Side-chain swaps in an antibody Fv against RsfS

The target was ribosomal silencing factor RsfS from Erysipelotrichaceae: MNQTLETILKSIDKAKGYNTIVYDFNKFNPFIDYVVITTASNLRQVNALADYIREDLLKEQLPLKHIEGNKESKWVLVDADSVVVHIFEENERSVYALEKLYAGCDRVNF

The starting antibody Fv was: VH: QVQLVQSGAEVKKPGASVKVSCKASGYTSILSIAHWVRQAPGQGLEWMGRIIFFNGETKYAPRLQDRVTMTRDTSTSTVYMELSSLRSEDTAVYYCARLDLRLFRLQYWGQGTTVTVSS VL: DVVMTQSPLSLPVTLGQPASISCKSSQSLDDGVFGTQLNWFQQRPGQSPRRLIYEASNRSSGVPDRFSGSGSGTDFTLKISRVEAEDVGVYYCMQSVQDPYTFGQGTRLEIK

The site was a stretch of target sheet carrying H66, W75 and D79, flanked by the G69–E72 loop and helices bearing A50 and L101. Numbering is sequential along each chain and follows no antibody scheme. Every structure and binding effect here was predicted by computation, not measured.

1. The first design combined heavy-chain L31I and L99V with light-chain S96Y. The old residues had, respectively, rested on target L101, grazed E68 and grazed N70. The binding outlook was likely neutral, so the start remained the baseline. Heavy-chain I31 additionally reached target W75 and L98, while the other two made no lasting contact. The extra hydrophobic contact apparently brought little net benefit.

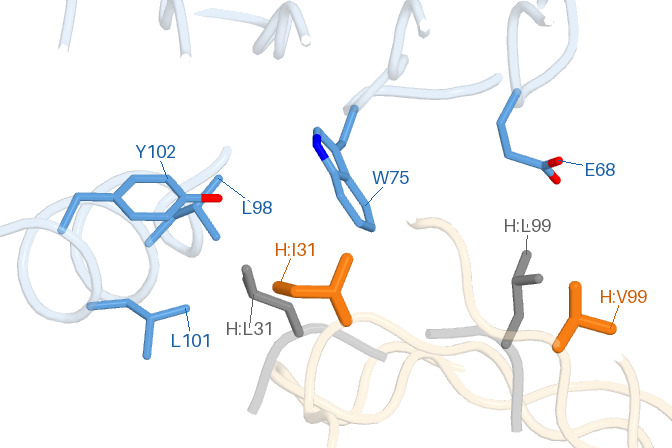
Heavy-chain L31I and L99V near target E68, W75, L98 and L101, with old side chains gray, new ones orange and target residues blue. Only one of the repeated predictions is pictured each time, with dashes for its possible hydrogen bonds; a bond that most other predictions lack is treated as absent in the text.

2. Heavy-chain N55L replaced a CDR-H2 asparagine hydrogen-bonded to target E92 and S94. Against the target, this form was predicted to perform far better, and it became the baseline. The leucine lay against target W75 and F88, and the light chain gained hydrogen bonds to target N70 and K71. Covering aromatic surface was probably worth more than the old polar bonds, for which water competes.

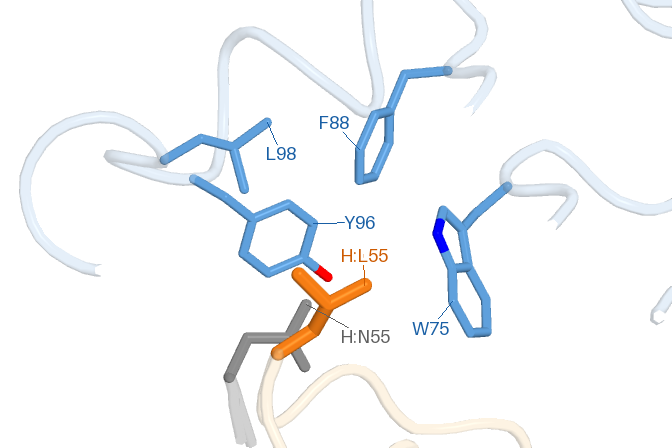
Heavy-chain N55L near target W75, F88 and L98, with the old binder overlaid on the new pose.

3. Heavy-chain L101F and R102G changed CDR-H3. The leucine had touched target E68 and W75; the arginine had touched I32, salt-bridged D79 and hydrogen-bonded the D81 backbone. By the model's reckoning, the variant bound about as well as the baseline, which stayed. The phenylalanine exchanged target W75 for L77, and the glycine held nothing. Either the arginine contributed little, or new contacts offset its loss.

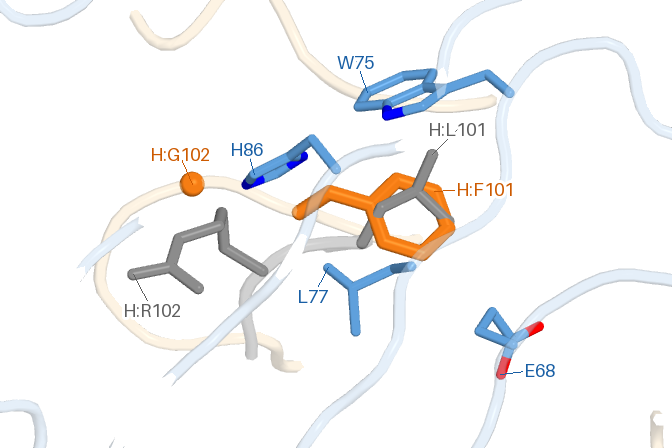
Heavy-chain L101F and R102G near target E68, W75 and L77, with the old binder overlaid on the new pose.

4. Heavy-chain R102K and R105Y replaced that same arginine and another with no stable target contact. The predicted hold on the target was tighter, and both swaps were kept. The lysine preserved the arginine's interactions and added target V84, while the tyrosine settled against H66. Either gain in packing could have been responsible.

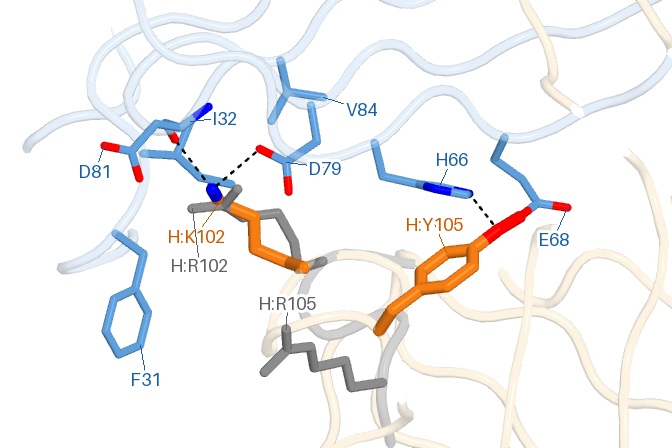
Heavy-chain R102K and R105Y with target I32, H66, D79, D81 and V84.

5. Heavy-chain L103V and L106K and light-chain S60D altered residues that had not engaged the target. They left the Fv a stronger predicted binder and were carried forward. The new residues stayed unengaged too, although light-chain V97 now met target K71 and heavy-chain K102 neared the like-charged target K65. The contacts did not explain the gain.

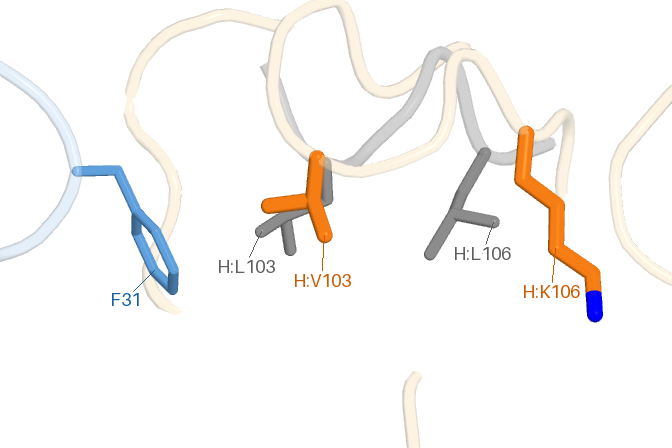
Heavy-chain L103V and L106K with target F31.

6. Heavy-chain I30V and Y105R came with light-chain V33I. Heavy-chain I30 had touched target L101, the tyrosine H66, and the valine A50, D51 and R54. This design underperformed the baseline in modelled binding. Heavy-chain V30 kept its partner, the arginine traded target H66 for a D79 salt bridge, and the isoleucine exchanged R54 for N47 and I67. Losing the ring against H66 was one plausible cost.

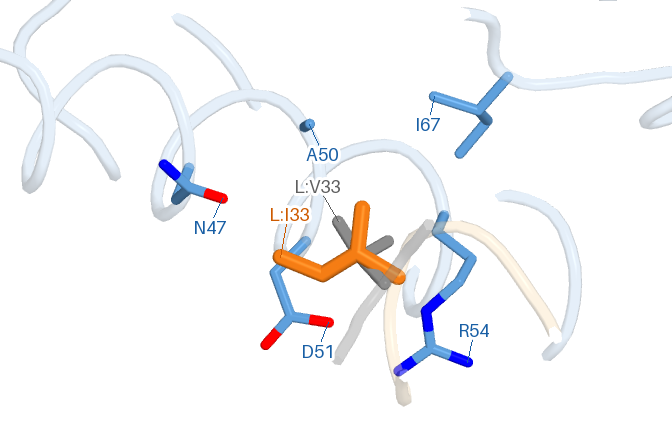
Light-chain V33I with target N47, A50, D51, R54 and I67.

7. Heavy-chain I33W and light-chain V33N replaced an isoleucine on target E68 and W75 and the valine on the A50 helix. The predicted binding outlook was strongly negative. The tryptophan only skimmed those partners, the asparagine hydrogen-bonded target D51 but left A50, and heavy-chain K102 lost target D79 and V84. The bulky indole may have disturbed CDR-H3, though the asparagine could have contributed.

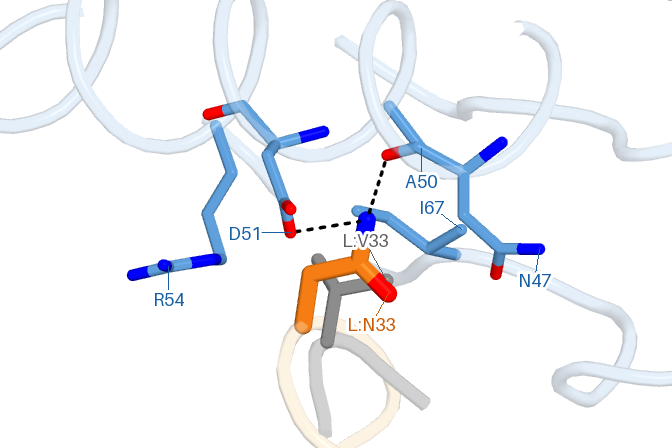
Light-chain V33N with target A50, D51 and R54.

8. Heavy-chain F104Y added a hydroxyl to a CDR-H3 ring that had no persistent target contact in the baseline. This form was computed to perform on a par with the baseline and was not kept. The tyrosine also stayed clear of the target, presumably leaving its hydroxyl without a partner there.

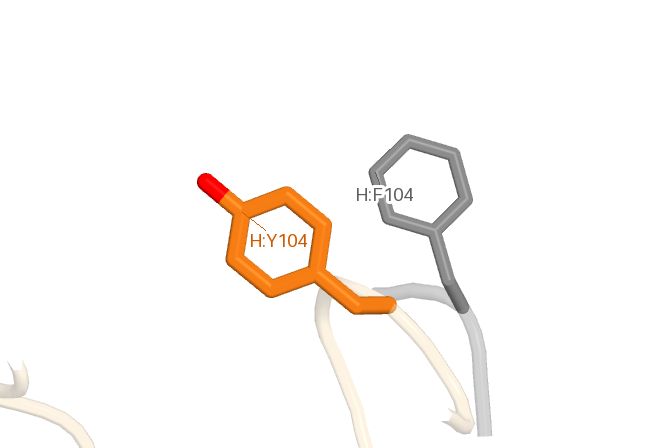
Heavy-chain F104Y, with no target residue near enough to draw.

9. Heavy-chain F54L accompanied light-chain V33T and V97E. The phenylalanine had spanned target W75, H86, L98 and L101; the valines had touched the A50 helix and K71, respectively. The model judged the variant a weaker binder than the baseline. The leucine retained only target L101, whereas the threonine added a hydrogen bond to D51 and the glutamate a salt bridge to K71. Lost aromatic packing probably outweighed those polar gains.

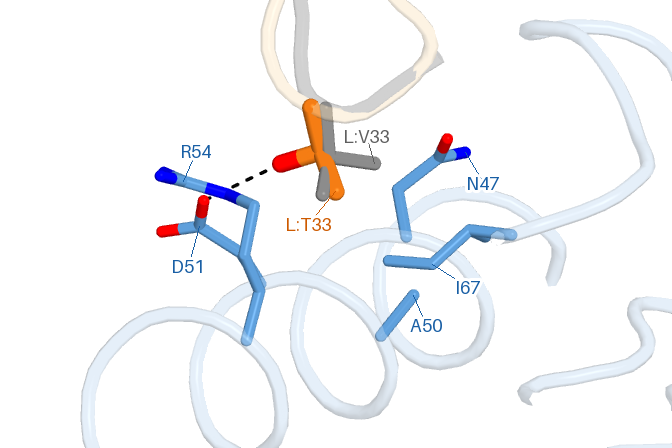
Light-chain V33T with target A50, D51 and R54.

10. Light-chain F34W enlarged a CDR-L1 ring nestled among target N47, I67–N70 and V76. The expected hold on the target was far looser. The tryptophan reached target K71 but lost N47 and E68, and light-chain D31 lost its hydrogen bond to the target K71 backbone. This niche seemed to fit phenylalanine too closely to accept an indole.

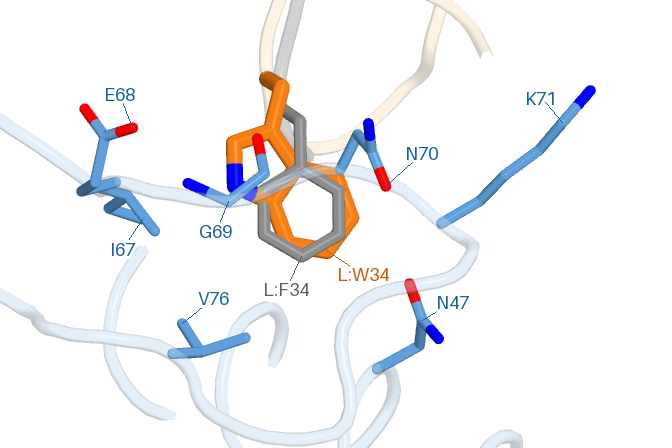
Light-chain F34W with target N47, I67–K71 and V76.

11. Heavy-chain K102T and Y105A joined light-chain D31E. The lysine had held the target's D79 patch, the tyrosine H66, and the aspartate N70 and K71. The swaps left a far weaker predicted binder. Both shortened heavy-chain residues merely brushed the target, the glutamate lost the bond to the target K71 backbone, and CDR-H2 shed contacts. The damage was probably cumulative, since design 3 had tolerated losing the D79 salt bridge.

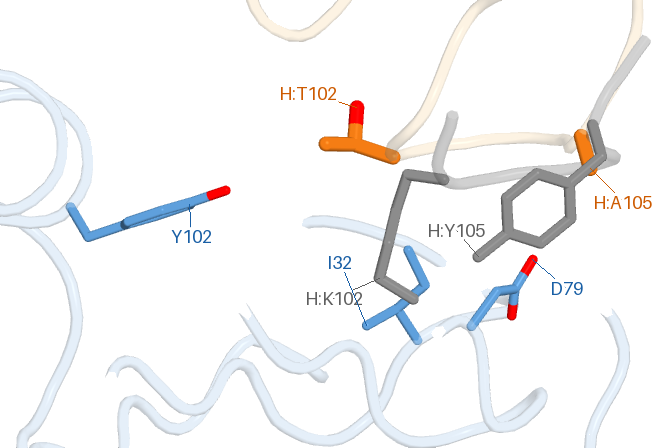
Heavy-chain K102T and Y105A near target I32, D79 and Y102, with the old binder overlaid on the new pose.

12. Light-chain Q98E put a charge on a CDR-L3 residue hydrogen-bonded to target K71. The Fv carrying it roughly matched the baseline in predicted binding and was set aside. The glutamate salt-bridged K71 but sat near target E72, so attraction and repulsion may have cancelled.

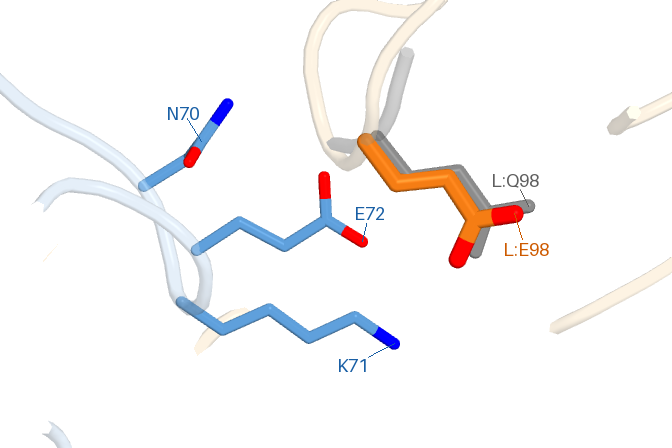
Light-chain Q98E with target N70, K71 and E72.

13. Heavy-chain Y105F came with light-chain Y54N and Y101S. The first tyrosine had leaned on target H66, the second, in the framework, had no regular target partner, and the third had grazed N70. The binding outlook was likely negative. The phenylalanine kept H66 and the other two were unengaged, while contacts elsewhere with target L101 and K71 lapsed. The missing hydroxyl or weaker support for the loops might have mattered.

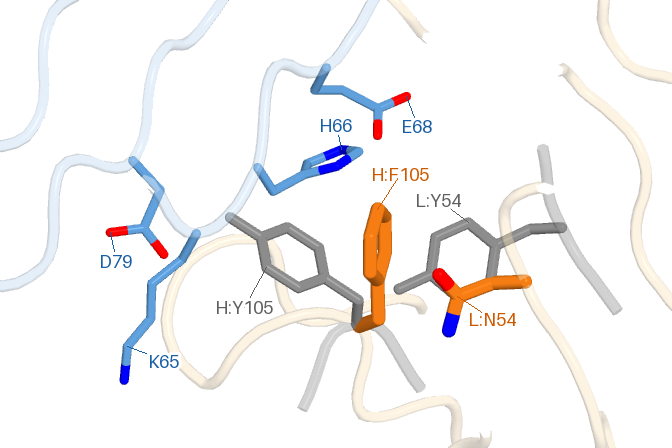
Heavy-chain Y105F and light-chain Y54N with target K65, H66, E68 and D79.

14. Heavy-chain F53T and Q107F and light-chain G32S changed positions without sustained target contact. This form was predicted to perform better than the baseline and replaced it. Of the new residues, only the serine even brushed the target, at R54. Light-chain V33 gained target I67, but other contacts disappeared, leaving the improvement without a clear explanation.

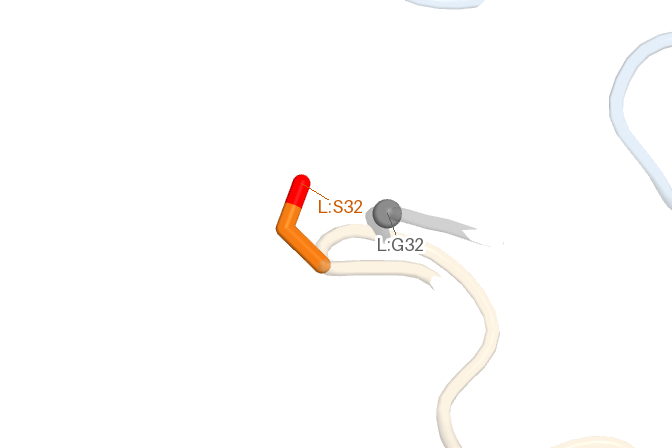
Light-chain G32S, with no target residue near enough to draw.

Design 14 was the best overall, with a confidently modelled interface and far better predicted binding than the start. It carried heavy-chain F53T, N55L, R102K, L103V, R105Y, L106K and Q107F, plus light-chain G32S and S60D.

Its sequence was: VH: QVQLVQSGAEVKKPGASVKVSCKASGYTSILSIAHWVRQAPGQGLEWMGRIITFLGETKYAPRLQDRVTMTRDTSTSTVYMELSSLRSEDTAVYYCARLDLKVFYKFYWGQGTTVTVSS VL: DVVMTQSPLSLPVTLGQPASISCKSSQSLDDSVFGTQLNWFQQRPGQSPRRLIYEASNRDSGVPDRFSGSGSGTDFTLKISRVEAEDVGVYYCMQSVQDPYTFGQGTRLEIK

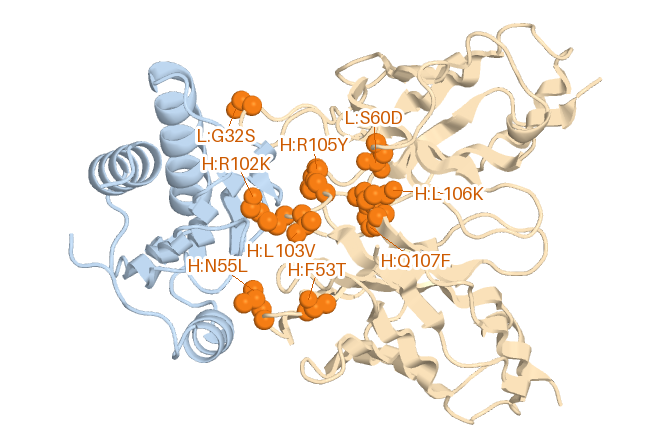
The final complex, with the target pale blue, the binder pale orange and side chains differing from the start as orange spheres.

The predictions favored hydrophobic cover around target W75, supplied by heavy-chain I33, I52, F54, L55 and L101; N55L was the only gain traced to a single swap. They also preferred phenylalanine to tryptophan at light-chain 34, against target I67–N70. On less direct evidence from combined swaps, they favored lysine at heavy-chain 102 by target D79, tyrosine at heavy-chain 105 on target H66, and valine at light-chain 33 against the target's A50 helix. They argued against enlarging snugly fitted residues or trimming the contacting rings, and gave no clear reward for extra salt bridges to target K71.